Substitutions in an antibody Fv against a PqqD family protein

The target was a PqqD family protein from Hyphomicrobiales: MDAVYRLGDEVSFEPVGEGAVILLLGSGQLYTCNESSLCFLRNLDGVRNVEDVAQRMAAEFEVEPATLAEDLPELIAELISEGIIVHAA

The starting Fv, numbered sequentially along each chain, was: VH: QVQLLESGGKLVKPGGSLRLSCAASGFDFDLFAMIWIRQAPGKGLEWISYIVDLFDFTIYADSLMGRFTISRDNAKNSLYLQMNSLRTEDTAVYYCARGGFVGNKYISRDSLGLHWGQGTLVTVSS VL: DIVMTQSPLSLPVTPGEPASISCRSSQSLLRSQRNDQLEWYLQKPGQSPQLLIYLASNRASGVPDRFSGSGSGTDFTLKISRVEAEDAGVYYCMQSVQIPRTFGGGTKVEIK

The two are predicted to dock like this:
Amino acid sequence: MDAVYRLGDEVSFEPVGEGAVILLLGSGQLYTCNESSLCFLRNLDGVRNVEDVAQRMAAEFEVEPATLAEDLPELIAELISEGIIVHAA
Amino acid sequence: QVQLLESGGKLVKPGGSLRLSCAASGFDFDLFAMIWIRQAPGKGLEWISYIVDLFDFTIYADSLMGRFTISRDNAKNSLYLQMNSLRTEDTAVYYCARGGFVGNKYISRDSLGLHWGQGTLVTVSS
Amino acid sequence: DIVMTQSPLSLPVTPGEPASISCRSSQSLLRSQRNDQLEWYLQKPGQSPQLLIYLASNRASGVPDRFSGSGSGTDFTLKISRVEAEDAGVYYCMQSVQIPRTFGGGTKVEIK
């Protein structure tokens, strides 16, 4: 929860419907993501840790931060594994 | 149901030009990346060009040396490949392909070869 | 460019027996130390290619569970646990870690 992430180098995303489409410019790889994933990505600034991002998301979705804590580790693992996000310093 | 129908393949002389078309149906064409892939007779597959309109993103294989242009017309649900300065080594079956999203709850990955057309044969010969 | 090398080039198989196809890349396909950006395709005779496996080990929708992918980094394997007549064709691996995306030379599976 204290780790800090940022978008990977050469990653773009555009909101579409409730989620987003994500492009990795180096490989041309595309993804779609759901609403909560878009919200997570919008709140990454390379300075906020996961706890800070979770609190911002919880306020937006009107849910408890603990509810998000169940889902965020898997989401982060998937985003990391594709290179959509990376560890910041 | 997704359908991709290539057309325009024929015999042309070296140095000539040819435009291939791919008619798409059964999906929201605007939202998908589109790709051209070719296969020379008795050879393997070669990725040649890729277009994603949402991001103004187009790429070509270096082997094309600027001779081919990918484009799309979303109003007509059509993908195009303009081929100029054709060479005998451009002889191949040309496939159009659409990506397809595979994955789970949070993110889905686009596999660019999920849906393929039947192909159209281009023969470059004297 | 990443060179993808497949072996064997030709693989005759008796129906009901297993088959194994190797793919080796000239560079690691591992993205972010977690996901290998490798796909497997089957081109049946007279047909266009179809996706079998993505991210080295995940079966595409509708692909029978007799197909499995494994490996990491530069070394990958596609296995068919019990080959059926409909599995005949040419199998290709493809890397999607960088542009240009590149295919292996293919492995022709023939039913004896």

All structures and outcomes here were predicted by a model, and none was measured.

The first variant carried heavy D110A in CDR-H3, where Asp110 had hydrogen-bonded through its backbone to target Gln29 and Leu30 and rested against Leu30. The binder ended up with weaker predicted binding, so the starting design remained the baseline. Alanine kept those contacts, although light Arg31 lost a hydrogen bond to target Ser27. The aspartate may have helped indirectly, by organizing nearby loops.

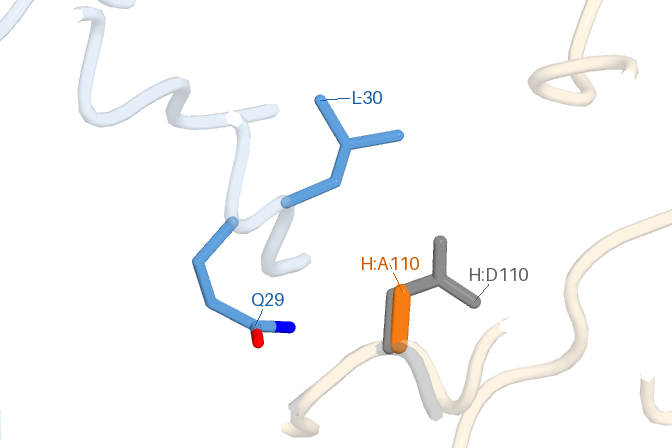
Heavy D110A is shown beside target Gln29 and Leu30, with the old side chain gray, the new one orange and the target blue. In every panel, a dashed line is a polar contact in that particular model; the text follows the consensus of the predictions, so the two can differ.

The next variant combined heavy L31I, F57Y and K105R with light R31H. Heavy Leu31 had grazed target Val16, heavy Phe57 had covered Leu23, Leu25 and Gly28, and heavy Lys105 had bonded through its backbone to Asn34. Light Arg31 had reached target Leu24, Ser27, Tyr31 and Gly83 and formed a salt bridge with Glu82. The binder bearing these substitutions was predicted to outperform the baseline, and replaced it. Ile31 settled against target Val16, Tyr57 added a hydrogen bond to the Leu25 backbone, Arg105 kept the backbone bond, and His31 held only Glu82. The heavy-chain gains may have outweighed the lost light-chain contacts, but no substitution was tested alone.

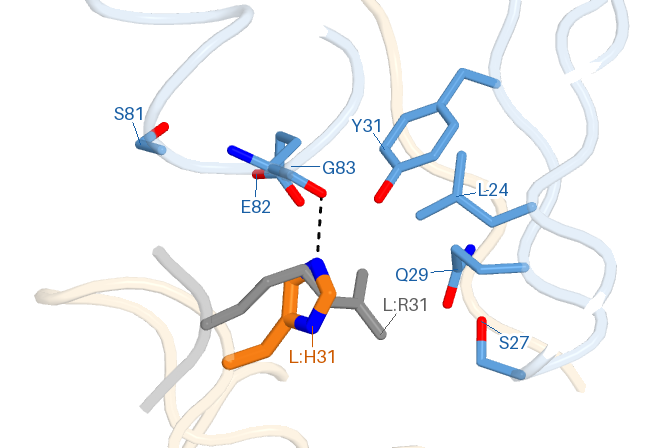
Light R31H is shown near target Ser27, Tyr31 and Glu82.

Heavy A33V, Y50E and F101L then came with light S32Q. In the heavy chain, Ala33 had brushed target Leu30, Tyr50 had bonded to the Gly28 backbone, and Phe101 had lain across Leu30, Tyr31 and Thr32. Light Ser32 had bonded to the backbone of target Ser81. When these were introduced, predicted binding was greatly weakened. No reliable pose emerged, so the removal of aromatic packing was only a possible cause.

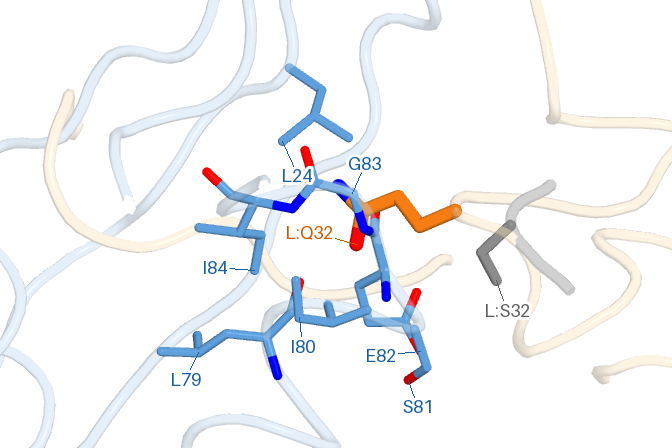
Light S32Q is overlaid on the baseline pose near target Ile80, Ser81 and Glu82.

Heavy D110A was tried again on the updated baseline, where Asp110 still met target Gln29 and Leu30. In this variant, the modelled hold on the target was weaker. Alanine again preserved the local contacts, but heavy Arg105 lost its bond to target Asn34, while the neighboring backbone gained bonds to Glu78. This suggested that the aspartate helped set the shape of CDR-H3.

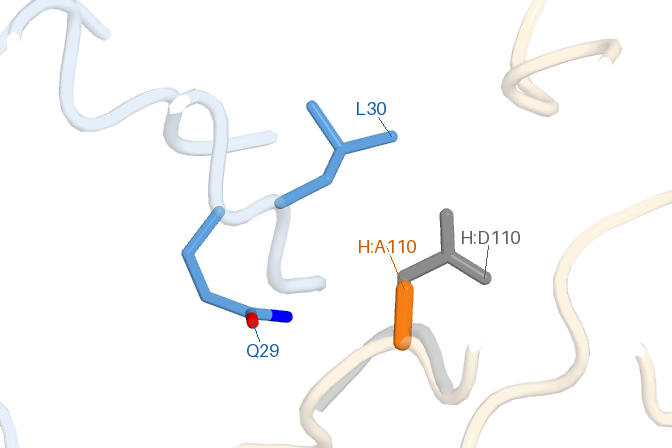
Heavy D110A is shown with target Gln29 and Leu30.

Another variant joined heavy Y50P, L54I and D110G with light S96T. The old heavy residues had touched target Gly28, Glu14 and Val21, and Gln29 and Leu30, respectively, while light Ser96 had skimmed Ser27 and Gln29. The computed effect on binding was strongly unfavorable. Pro50 made no lasting contact, Ile54 lost target Val21, Gly110 kept only backbone bonds, and Thr96 stayed marginal. Proline and glycine may also have disturbed the binder's backbone.

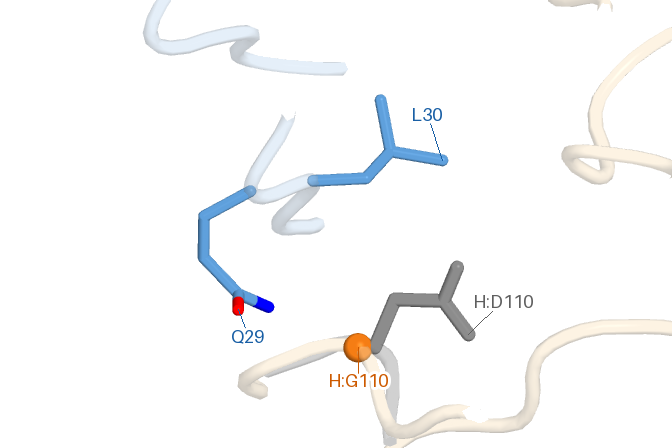
Heavy D110G is shown with target Gln29 and Leu30.

Heavy F55I, I107L and D110Y were paired with light R101T. Heavy Phe55 had spanned target residues 12 to 14, 21 to 23 and Leu30, heavy Ile107 had touched Cys33 and Glu78, and heavy Asp110 had held Gln29 and Leu30. Light Arg101 had bonded to the backbone of target Ser27. With these in place, the binder fell far below the baseline in the predictions. Leu107 reached target Tyr31, Leu79 and Ile84, but Ile55 retained only Glu14 and Leu23, Tyr110 lost the Gln29 bond, and Thr101 disengaged. New packing in one spot apparently could not offset losses elsewhere.

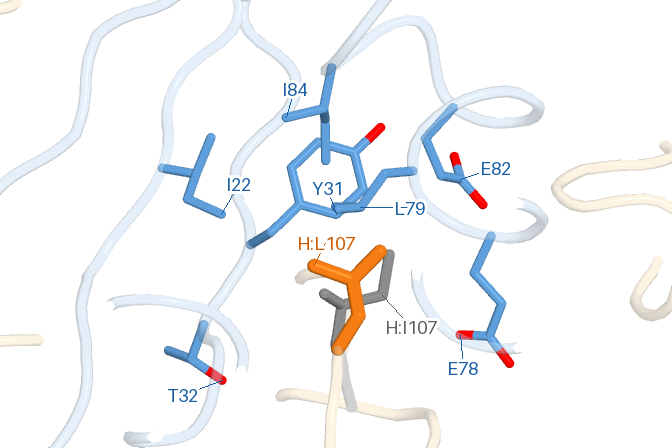
Heavy I107L is shown among target Tyr31, Glu78, Leu79 and Ile84.

Heavy Y57L changed the CDR-H2 tyrosine that had covered target Leu23, Leu25 and Gly28 and bonded to the Leu25 backbone. Here the binder was expected to end up binding worse. Leucine still met both target leucines but lost Gly28 and the hydrogen bond. Hydrophobicity alone seemed a poor replacement for a flat ring tipped with a hydroxyl.

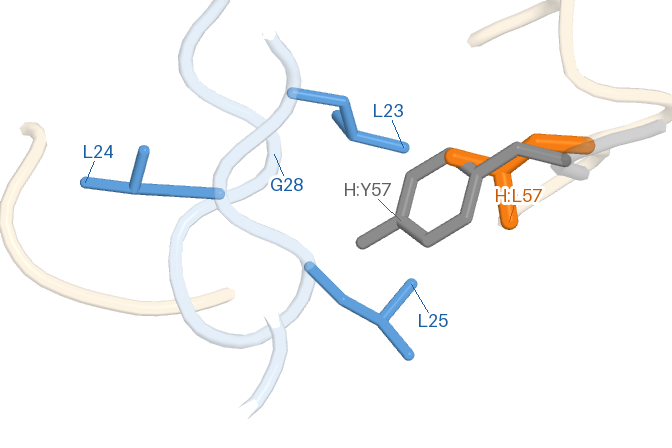
Heavy Y57L is shown against target Leu23, Leu25 and Gly28.

Heavy L54I was next tested alone, at a CDR-H2 position where leucine had touched target Glu14 and Val21. The binder bearing it was predicted to perform about like the baseline, which was retained. Isoleucine kept only Glu14, suggesting that the Val21 contact from this position mattered little.

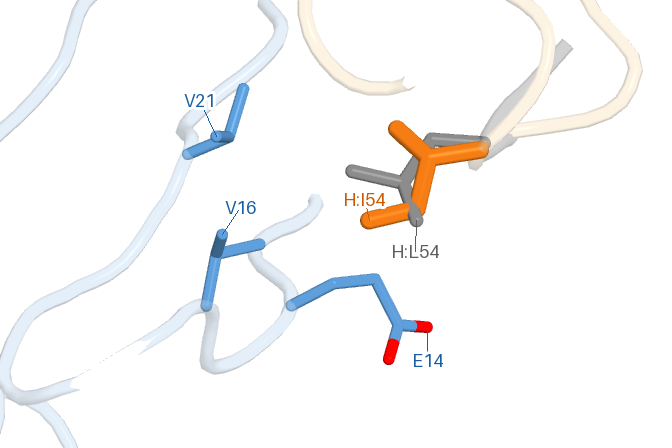
Heavy L54I is shown near target Glu14, Val16 and Val21.

Heavy Y50S and F55Y were combined with light H31M and R101S. Heavy Tyr50 had met target Gly28, and heavy Phe55 the strand surface around Phe13 and Val21. Light His31 and Arg101 had bonded to the target backbone at Glu82 and Ser27. When the set was introduced, computed binding dropped sharply. The model could not place the binder with confidence, so no contacts were available to explain why.

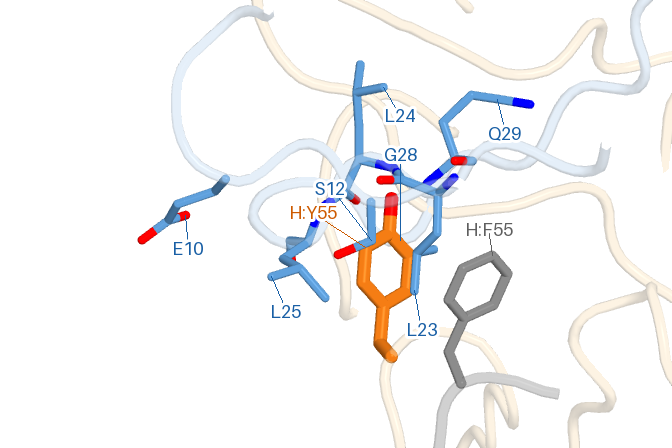
Heavy F55Y is overlaid on the baseline pose near target Ser12, Leu23 and Leu25.

Light Q33N shortened a CDR-L1 glutamine that had made no consistent contact with the target. In this variant, the predicted hold was stronger, and it became the baseline. Asn33 lay against target Glu82 and hydrogen-bonded to it. The shorter, less flexible side chain probably presented its amide at a more suitable distance.

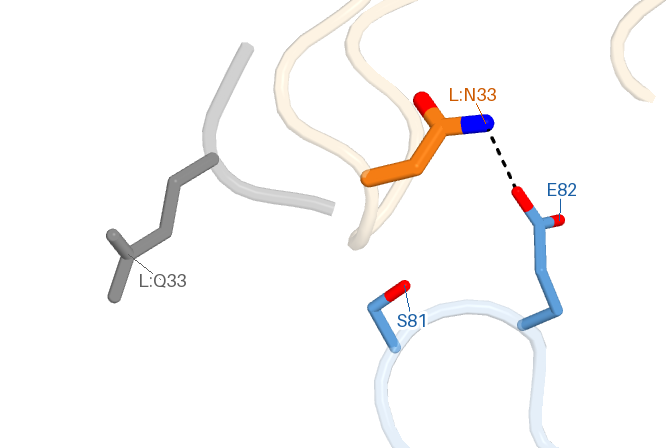
Light Q33N is shown near target Ser81 and Glu82, with the earlier binder overlaid on the variant's pose.

Heavy F55R, Y57A, F101Y and D110E followed. Phe55 and Tyr57 had covered the target surface around Val21, Leu23 and Leu25, while Phe101 and Asp110 had lined target residues 29 to 32. The predicted effect was highly unfavorable for binding. Tyr101 and Glu110 preserved their predecessors' contacts, but Arg55 held only target Glu14, and Ala57 scarcely reached the target. Stripping aromatic rings from a largely hydrophobic patch was a plausible cause, though not an isolated one.

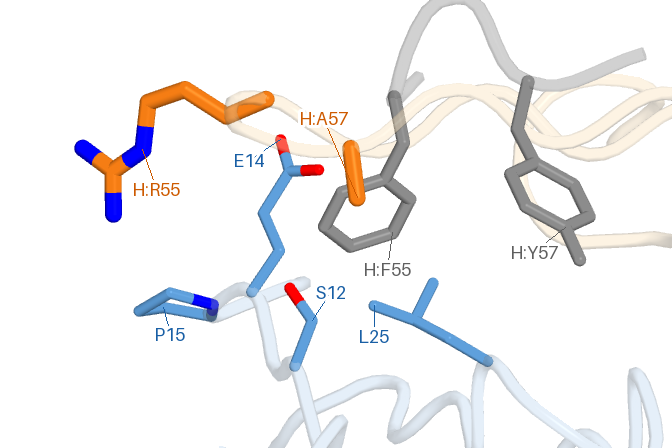
Heavy F55R and Y57A are shown near target Ser12, Glu14 and Leu25, with the earlier binder overlaid on the variant's pose.

The next set was heavy L54H, Y57K, Y106H and D110K. Leu54, Tyr57 and Asp110 had met the target around Glu14, Leu25 and Leu30, respectively. Tyr106 had leaned on target Glu74 and Leu75, with backbone bonds to Asn34 and Ser37. With these in place, the binder was predicted to underperform the baseline badly, and its pose was uncertain. Charged or polar groups may have suited the target leucines poorly.

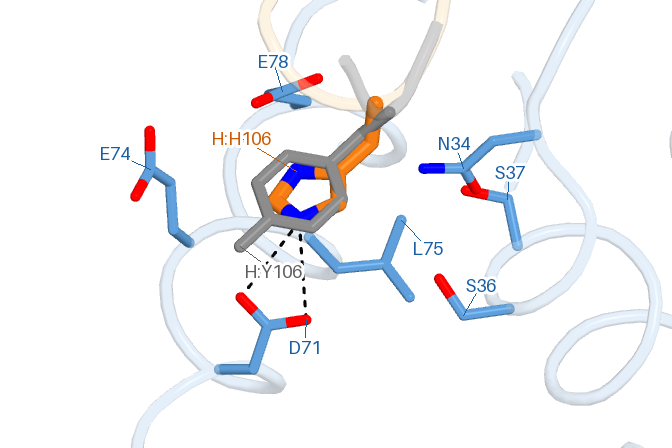
Heavy Y106H is shown near target Asn34, Glu74 and Leu75.

Heavy Y106D alone removed the CDR-H3 ring that had rested on the target helix at Glu74 and Leu75. This binder ended up with poorer modelled binding. Asp106 engaged only target Asn34, and heavy Arg105 lost a salt bridge to Asp71. Lost packing and a negative charge beside an acidic helix probably both contributed.

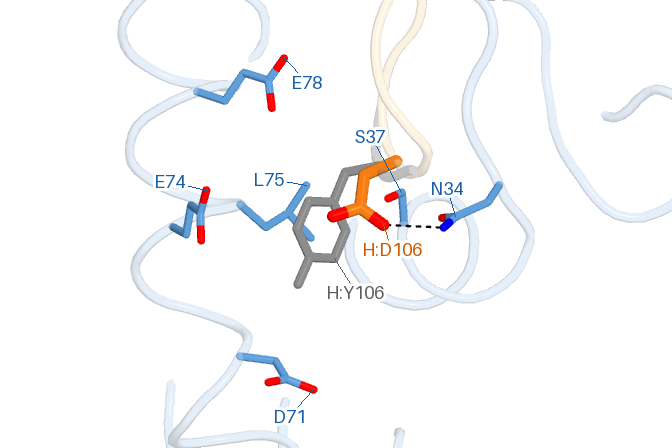
Heavy Y106D is shown with target Asn34, Asp71, Glu74 and Leu75.

Heavy I31F, Y50F and R109Y came with light S32H. Heavy Ile31 had touched target Val16 and Val21, and heavy Arg109 had met Gln29 and Tyr31 while forming a salt bridge with Glu82. Heavy Tyr50 and light Ser32 had bonded to the target backbone at Gly28 and Ser81. The binder bearing this set trailed the baseline by a wide predicted margin. Phe31 lost target Val21, Phe50 lost the hydrogen bond, Tyr109 lost the salt bridge, and His32 shifted to Gly83. The missing polar interactions may have been costly together.

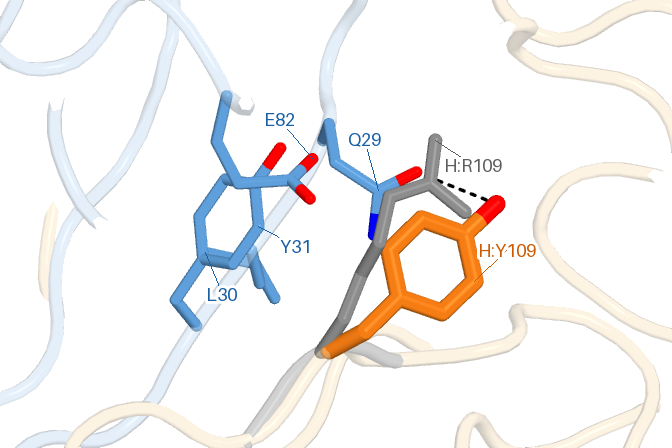
Heavy R109Y is shown with target Gln29, Tyr31 and Glu82.

Heavy F101V, R109G and D110G were tried with light S32Q. The old heavy residues had together covered target residues 29 to 32 and Glu82, and light Ser32 had bonded to Ser81. When these entered the baseline, predicted binding became much weaker, with no dependable pose. Adjacent glycines might have loosened CDR-H3 as well as removing side-chain contacts.

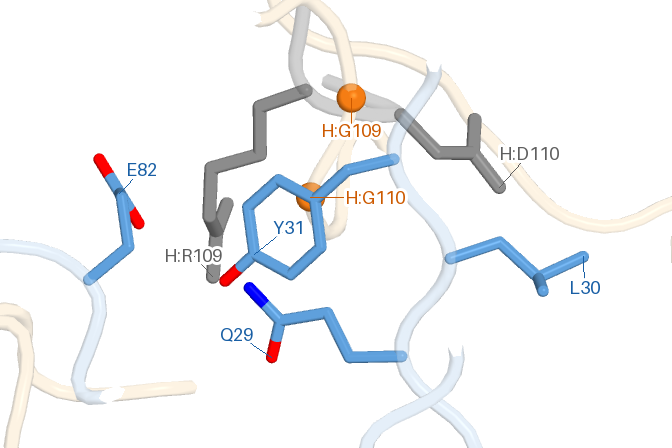
Heavy R109G and D110G are shown near target Gln29, Leu30, Tyr31 and Glu82.

Heavy I31E, I107V and S108G accompanied light S32E. In the heavy chain, Ile31 had touched target Val16 and Val21, Ile107 had met Cys33, Glu78 and Leu79, and Ser108 had paired backbones with Thr32. Light Ser32 had bonded to target Ser81. In this variant, the computed hold was far weaker. No trustworthy pose showed why, although glutamates would plausibly fit poorly beside the target's valines and its acidic Glu82.

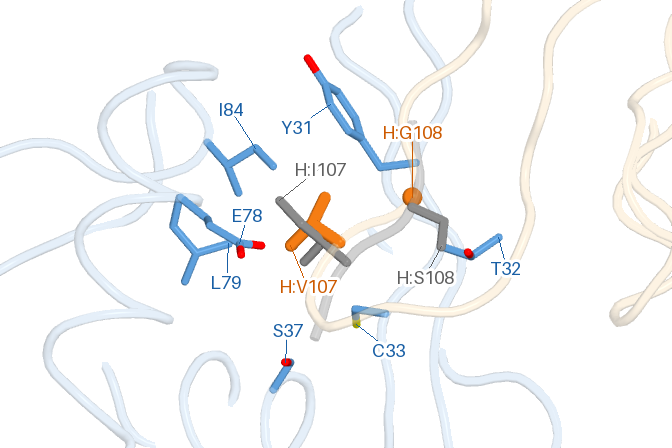
Heavy I107V and S108G are shown near target Thr32, Cys33, Glu78 and Leu79.

Heavy S108A and G113L were combined with light Q37Y and I99L. Heavy Ser108 had paired with the backbone of target Thr32, and light Ile99 had touched Ser27 and Gly28, while heavy Gly113 and light Gln37 had lacked stable target contacts. The predicted effect was favorable for binding, and the set was kept. Ala108 preserved the backbone bond, Leu113 stayed off the target, Tyr37 grazed target Glu82, and Leu99 retained only Gly28. Light Arg101 gained a hydrogen bond to target Gln29. These small shifts did not clearly explain the improvement.

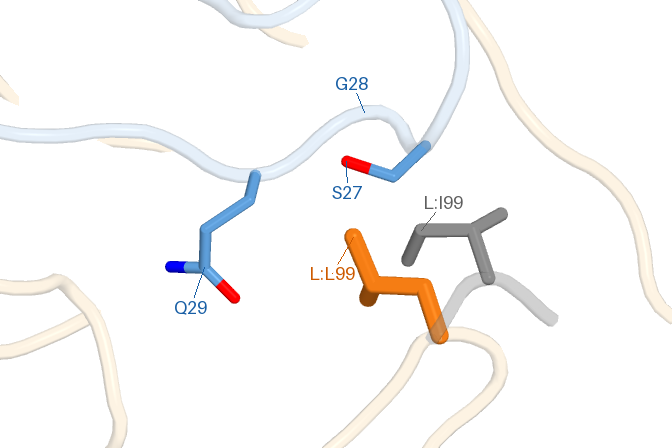
Light I99L is shown beside target Ser27, Gly28 and Gln29.

That variant was the best overall, with far better predicted binding than the start. It carried heavy L31I, F57Y, K105R, S108A and G113L, and light R31H, Q33N, Q37Y and I99L: VH: QVQLLESGGKLVKPGGSLRLSCAASGFDFDIFAMIWIRQAPGKGLEWISYIVDLFDYTIYADSLMGRFTISRDNAKNSLYLQMNSLRTEDTAVYYCARGGFVGNRYIARDSLLLHWGQGTLVTVSS VL: DIVMTQSPLSLPVTPGEPASISCRSSQSLLHSNRNDYLEWYLQKPGQSPQLLIYLASNRASGVPDRFSGSGSGTDFTLKISRVEAEDAGVYYCMQSVQLPRTFGGGTKVEIK

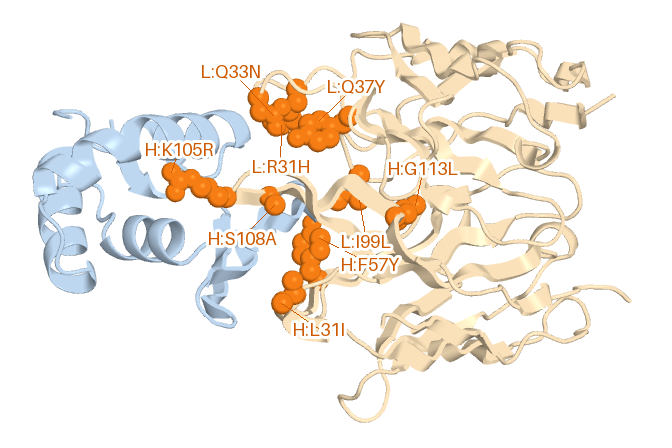
The whole final complex is shown with the target pale blue, the binder pale orange and the side chains that differ from the start as orange spheres.

Taken together, the predictions favored a binder whose CDR-H3 paired its backbone with target Leu30, Thr32 and Asn34. Within that loop, single substitutions supported tyrosine at heavy 106, against the target helix, and aspartate at heavy 110. Contacts and combined substitutions pointed less directly to aromatic Phe101, hydrophobic Ile107 and positively charged Arg109.

Over the target's strands and adjoining loop, the predictions favored aromatic heavy Tyr50, Phe55 and Tyr57, with the tyrosines bonding to the target backbone. Aliphatic residues suited heavy 31 and 54, and the latter accepted either leucine or isoleucine. Near target Ser81 and Glu82, the preferred design used compact hydrogen-bonding residues at light 31 to 33, with the clearest evidence for Asn33. The predictions disfavored aspartate at heavy 106, leucine at heavy 57 and alanine at heavy 110, along with combinations that removed interface rings, put charges against hydrophobic patches or added glycines to CDR-H3.